Engineer: The target is an ABM domain-containing protein from Actinomycetota.

Target sequence: MSVMVILRFRGGADFGGRLQPAVDVLAAKPGFEGADVVQNLDEPDLWALVMRWKDVGSYRRALGGYESKVVVVPLLSEAVDEASAYDFPERVGENIPRAGG

Starting minibinder sequence: MSRRRRRARRRVREILARVVRFMRHWLRTVRNYGAGDPDEIREAIRDFREILPIVRRRLEALVEAA

Predicted starting complex, target first:
């Protein structure tokens, strides 16, 4: 079961297209499972990038390459300042670090 | 330094702060859910530290070209 990354952005009508270079870089990385660029139905200046990754590690490594640092991170950093990694609730407890770690 | 260049440098600092906030969420997720592997955490921290100088240099180059 993959992890989901949901990033929300405020941007004008052309914003969704601005995400394409970042999606293209990420789509070539191991563990990438898909991305959708979507627009809020009630607030047309509110966008979301919804991604699926094999696991947290594959998402972490995908952001670490030079091309990602130059292209992806600056663009994704335009997202609303909020935590963006999600999983199904039955899986969240499996990954929570134990005390003493 | 012109007012335009001063505004551009403030913009660079704001963008870098935004990048730091984005990377803090990412690093927290790796620490909590990256399988607890110390090597993965160490590599994530290294990548985080490398991002800021790269982004800063590119943004500063754009300011000087403006």
């Amino acid at each position: 079961m993959s992890v989901m990354v949901i990033l929300r952005f405020r941007g004008g009508a052309d914003f969704g297209g601005r995400l394409q270079p970042a999606v293209d870089v990420l789509a070539a990385k191991p563990g990438f499972e898909g991305a959708d660029v979507v627009q809020n139905l009630d607030e047309p200046d509110l966008w979301a990038l919804v991604m699926r990754w094999k696991d947290v590690g594959s998402y972490r490594r995908a952001l670490g390459g030079y091309e990602s640092k130059v292209v992806v991170v600056p663009l994704l950093s335009e997202a609303v300042d909020e935590a963006s990694a999600y999983d199904f609730p039955e899986r969240v407890g499996e990954n929570i670090p134990r005390a003493g770690g | 330094m012109s007012r335009r260049r001063r505004r551009a440098r403030r913009r660079v600092r704001e963008i870098l702060a935004r990048v730091v906030r984005f990377m803090r969420h990412w690093l927290r997720t790796v620490r909590n859910y990256g399988a607890g592997d110390p090597d993965e955490i160490r590599e994530a921290i290294r990548d985080f530290r490398e991002i800021l100088p790269i982004v800063r240099r590119r943004l500063e180059a754009l300011v000087e070209a403006a």

Analyst: Every structure and binding effect here, however plausible, is computed rather than measured.

Engineer: What happens with H to L at position 25 and E to D at position 40 of the binder?

Analyst: Predicted binding is about the same, so the start remains the baseline. On the binder's first helix, H25 hydrogen-bonds to target D81 and the backbone of E82, whereas leucine only rests against them. On the second helix, the shorter D40 keeps the salt bridges to target R60 and R61.

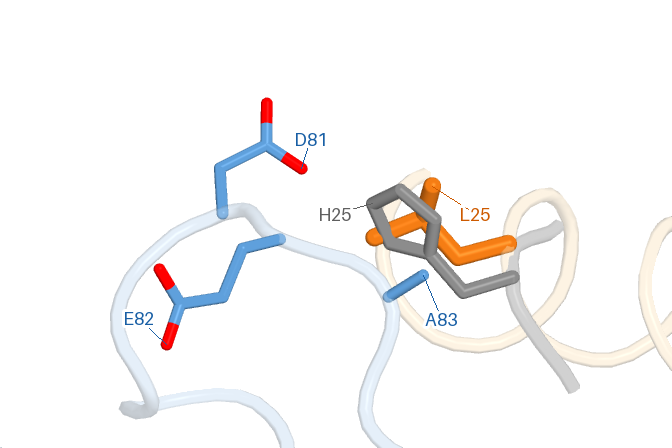
H to L at position 25 beside target D81, E82 and A83, with the old side chain gray, the new one orange and target residues blue. Throughout, dashed lines are the polar contacts of just the one model drawn; the text counts only contacts that most of the models share.

Engineer: What about R to N at position 18 with H to R at position 25?

Analyst: The modelled interaction hardly changes, and neither is kept. Binder R18 lies against target S77 and E78, while asparagine only grazes S77. Binder R25 trades histidine's hydrogen bonds for a salt bridge to target D81. A loss and a gain may be cancelling.

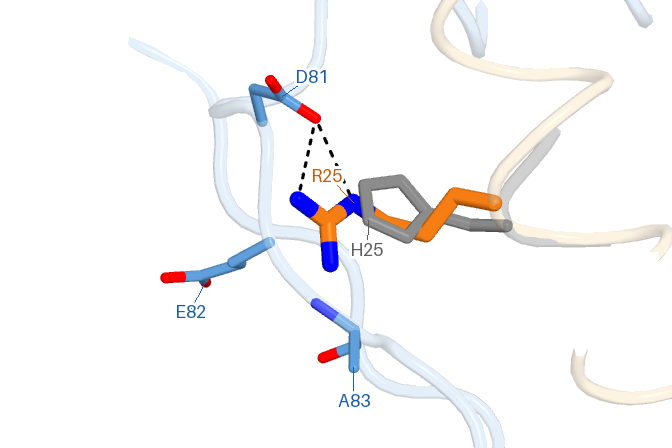
H to R at position 25, near target D81, E82 and A83.

Engineer: And H to R at position 25 with I to T at position 51?

Analyst: This mutant is predicted to bind better and becomes the baseline. Binder R25 again pairs with target D81. On the second helix, T51 stays against target K69 but lacks isoleucine's contact with V73. A small polar residue may suit the lysine's surroundings, but neither substitution can take the credit alone.

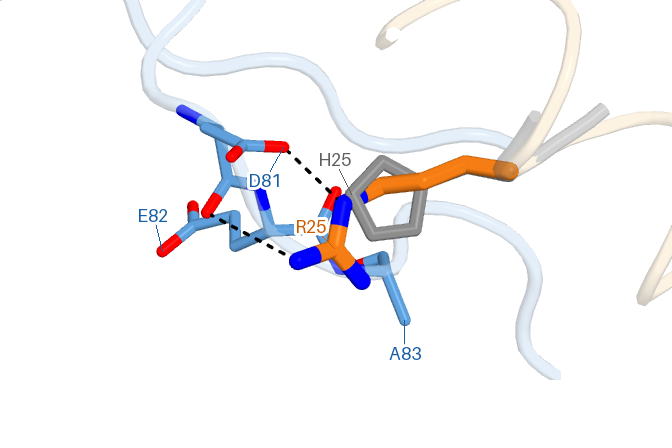
Target D81, E82 and A83 around H to R at position 25.

Engineer: How does R to N at position 18 fare with I to E at position 54?

Analyst: Predicted binding is weaker, so both are dropped. In this baseline, binder R18 hydrogen-bonds to target S77 and the backbones of P74 and S77, and the shorter asparagine loses those bonds. Binder E54 gains a hydrogen bond to target Y66 but gives up isoleucine's contact with K69. Either loss could matter.

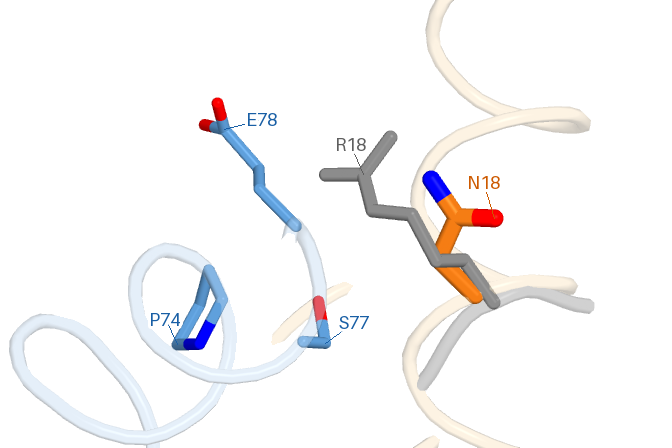
R to N at position 18, with target P74, S77 and E78.

Engineer: What comes of R to H at position 25 and T to D at position 51?

Analyst: The modelled interaction gets much weaker, and the baseline stands. Binder H25 replaces the salt bridge to target D81 with a hydrogen bond, while binder D51 forms a salt bridge to target K69. Elsewhere, binder E43 and I54 lose target R60 and Y66, respectively. A new charge pair evidently does not guarantee a better interface.

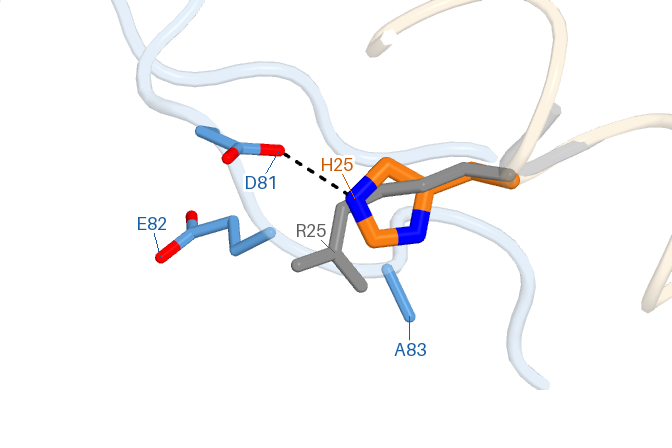
R to H at position 25, beside target D81, E82 and A83.

Engineer: And R to Y at position 25 with T to N at position 51?

Analyst: That mutant is predicted to bind far worse and is discarded. Tyrosine lacks the charge that pairs with target D81, and asparagine reshapes the side chain beside target K69. The binder cannot be placed reliably, so the cause remains uncertain.

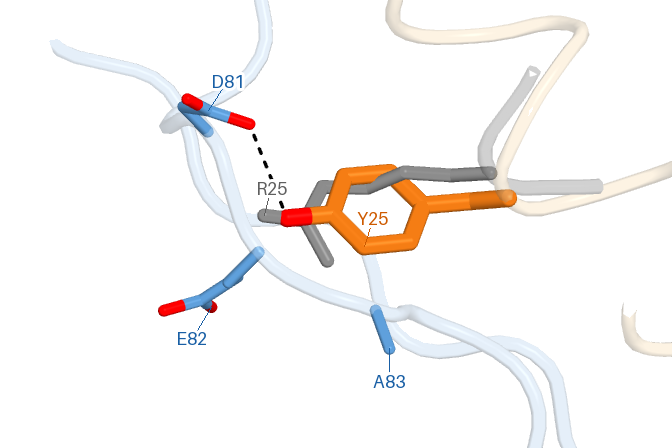
R to Y at position 25, near target D81, E82 and A83.

Engineer: What do M to E at position 23 and R to K at position 25 do?

Analyst: They leave predicted binding about level and are not adopted. Binder K25 preserves the salt bridge to target D81. Binder E23 still touches target V73 and adds a salt bridge to K69, but binder E50 loses its own to that lysine, and E43 its bridge to target R60. The charge pairs seem mostly to be rearranged.

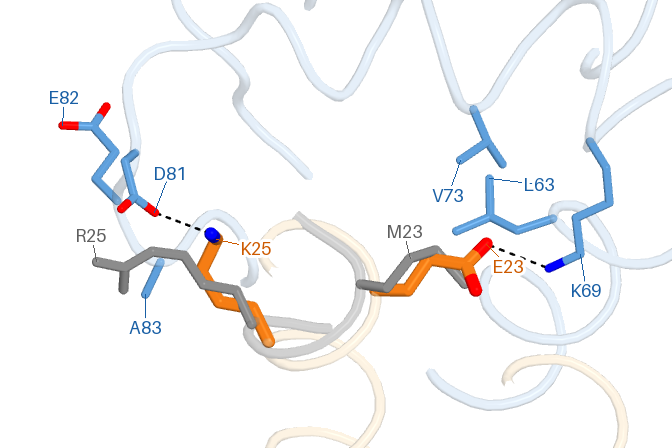
R to K at position 25 and M to E at position 23, with target L63, K69, V73, D81, E82 and A83.

Engineer: How about R to S at position 31 with I to Q at position 41?

Analyst: Predicted binding is essentially unchanged, as is the baseline. Binder R31 only brushes target P97, and S31, I41 and Q41 make no lasting contact with the target, which probably explains the indifference.

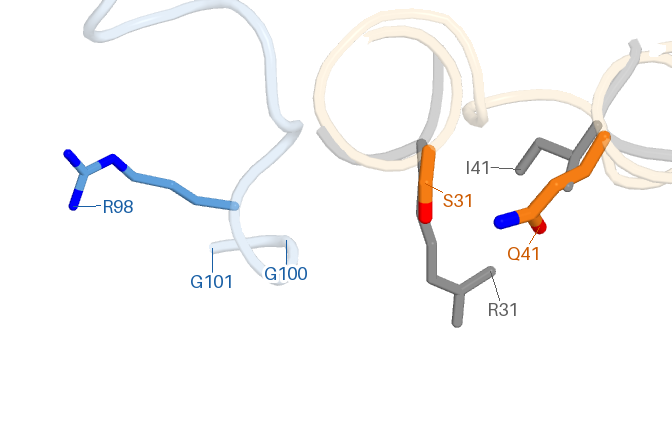
R to S at position 31 and I to Q at position 41, with target R98, G100 and G101.

Engineer: What about R to K at position 21 and F to I at position 22?

Analyst: Predicted binding is far weaker, so neither stays. In the baseline's first helix, R21 pairs with target D81, and F22 sits against target L76 and S77. Lysine keeps the charge while isoleucine removes the aromatic ring, making position 22 my suspect, though there is no dependable bound structure to check.

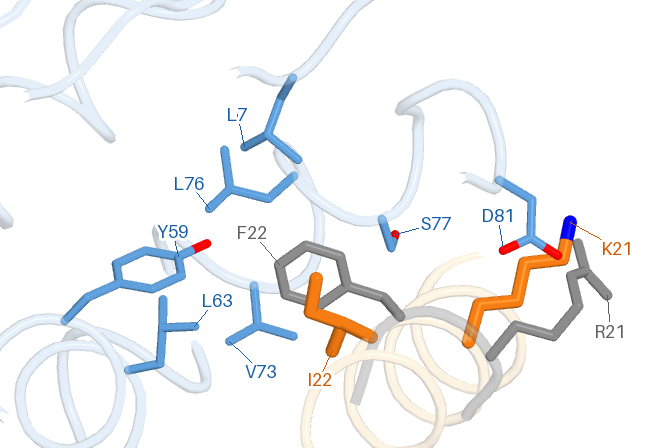
F to I at position 22 and R to K at position 21, among target L7, Y59, L63, V73, L76, S77 and D81.

Engineer: And G to Q at position 34 with I to W at position 54?

Analyst: This pair is predicted to bind much worse and is set aside. Binder G34 lies in a loop without stable target contact, while I54 nestles against target Y66 and K69. Tryptophan may be too bulky, or the loop may need glycine's flexibility. The mutant's placement is too uncertain to tell.

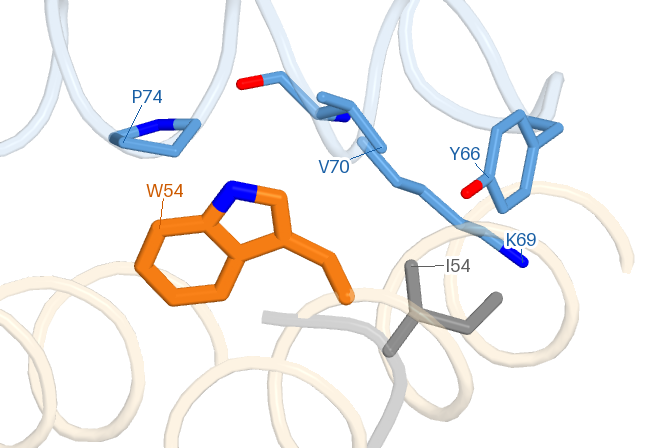
I to W at position 54, overlaid on the baseline's pose, with target Y66, K69, V70 and P74.

Engineer: What follows from R to N at position 25 and Y to Q at position 33?

Analyst: The modelled interaction holds roughly steady, and the baseline is retained. Binder N25 hydrogen-bonds to target D81, suggesting that a salt bridge there is not essential. Binder Y33 only skims target V56, N95 and I96, while glutamine settles against V56.

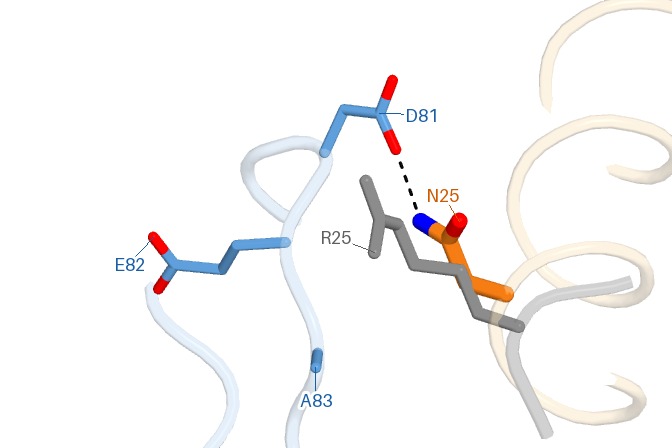
R to N at position 25, beside target D81, E82 and A83.

Engineer: How do F to Y at position 22 and V to R at position 55 turn out?

Analyst: Predicted binding is much weaker, and both are rejected. Tyrosine adds a hydroxyl to the ring beside target L76 and S77, and arginine puts a long, charged side chain where valine meets target P74. Either could disturb nonpolar packing, but no trustworthy binding arrangement emerges to show it.

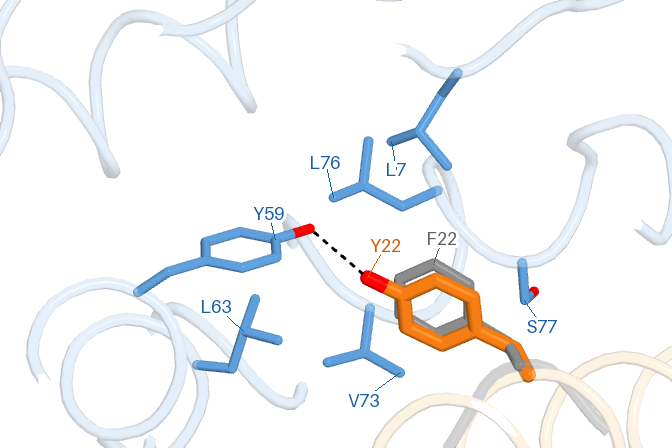
F to Y at position 22, among target L7, Y59, L63, V73, L76 and S77.

Engineer: What about W to L at position 26 with T to Q at position 51?

Analyst: The modelled interaction gets far weaker, leaving the baseline in place. Binder W26 lies across target R60 and L63, a surface leucine would probably cover less fully. Glutamine also needs more room than threonine beside target K69. Both explanations are tentative, because the mutant has no clear position on the target.

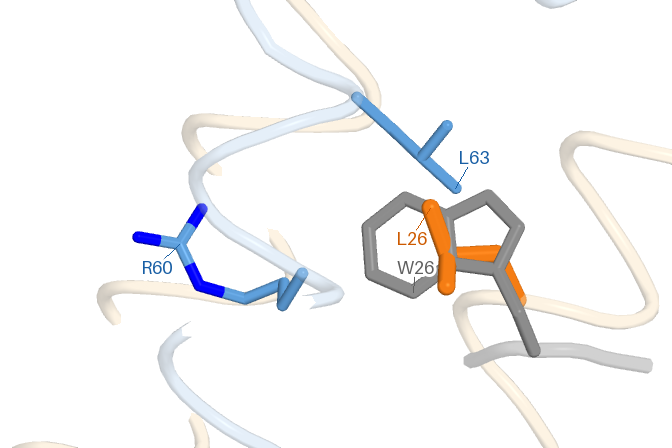
W to L at position 26, overlaid on the baseline's pose, with target R60 and L63.

Engineer: And E to Q at position 43 with D to Q at position 47?

Analyst: Predicted binding is stronger, and both join the baseline. The old second-helix acids form salt bridges with target R60. Binder Q43 scarcely reaches it, but Q47 hydrogen-bonds to its side chain and backbone and touches target G64. Binder F22 also regains target L63. Glutamine can both donate and accept hydrogen bonds, which may suit this patch better than charge alone.

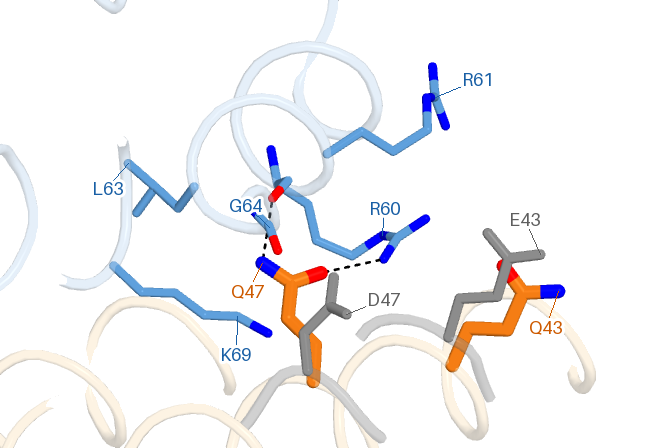
D to Q at position 47 and E to Q at position 43, with target R60, R61, L63, G64 and K69.

Engineer: What happens with F to Q at position 22 and Y to W at position 33?

Analyst: The mutant is predicted to bind far worse and is not kept. Binder F22 now contacts target L7, L63, L76 and S77, a largely hydrophobic patch that polar glutamine should suit poorly. The larger tryptophan, replacing a tyrosine against target N95, could also contribute. No reliable complex is available to separate them.

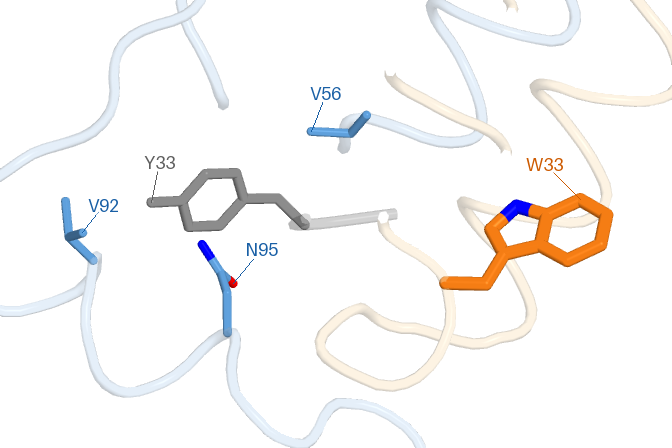
Y to W at position 33, overlaid on the baseline's pose, with target V56, V92 and N95.

Engineer: How about E to R at position 14 with A to G at position 44?

Analyst: The modelled interaction gets stronger, making this the baseline. Binder position 14, on the first helix, has no persistent target contact with either side chain. On the second helix, A44 rests on target R60, which glycine hardly meets. Binder Q47 and V55 also lose target G64 and P74, respectively. These contacts do not explain the gain.

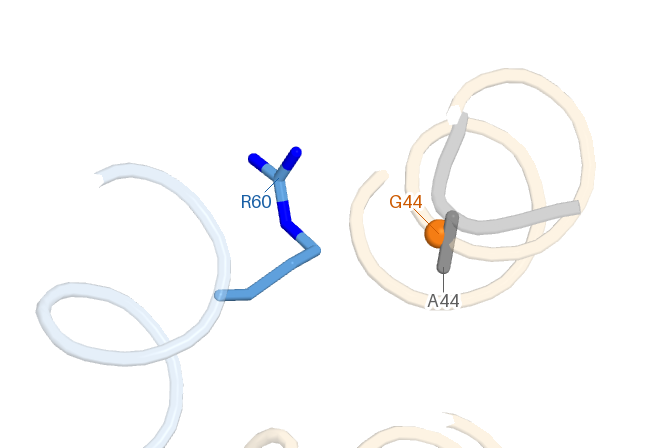
A to G at position 44, beside target R60.

Engineer: Which design comes out best overall?

Analyst: That latest baseline, which is predicted to bind far better than the start, with a confidently modelled interface. It carries E to R at position 14, H to R at 25, E to Q at 43, A to G at 44, D to Q at 47 and I to T at 51.

Final sequence: MSRRRRRARRRVRRILARVVRFMRRWLRTVRNYGAGDPDEIRQGIRQFRETLPIVRRRLEALVEAA

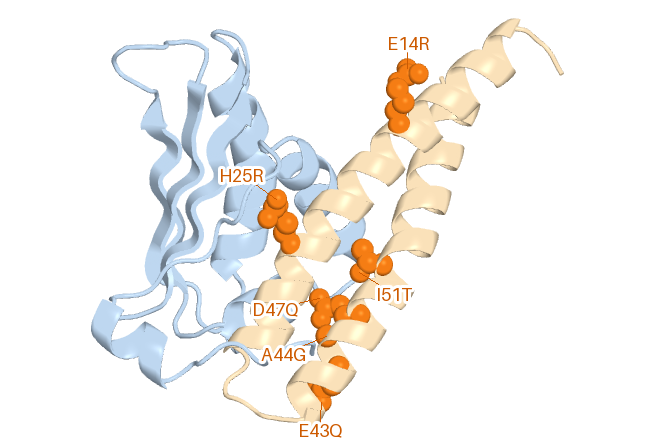
The whole final complex, with the target pale blue, the binder pale orange and side chains that differ from the start as orange spheres.

Engineer: What does this target want from a binder?

Analyst: The predictions favor an aromatic center on the first helix: F22 against target L7, L63 and L76, and W26 against target Y59, R60 and L63. Alongside, binder R18 hydrogen-bonds to target S77, and R25 pairs with target D81, although lysine and asparagine appear tolerated at 25.

On the second helix, they favor an acid at 40 for target R60 and R61, and neutral glutamines at 43 and 47 that hydrogen-bond to R60. The binder's small T51 meets target K69 and, in the final model, V73, while its hydrophobic I54 lies against target Y66 and K69.

Because the substitutions come in pairs, individual blame is an inference. Still, the predictions argue against replacing binder F22, shrinking W26, putting aspartate, asparagine or glutamine at 51, or putting glutamate or tryptophan at 54.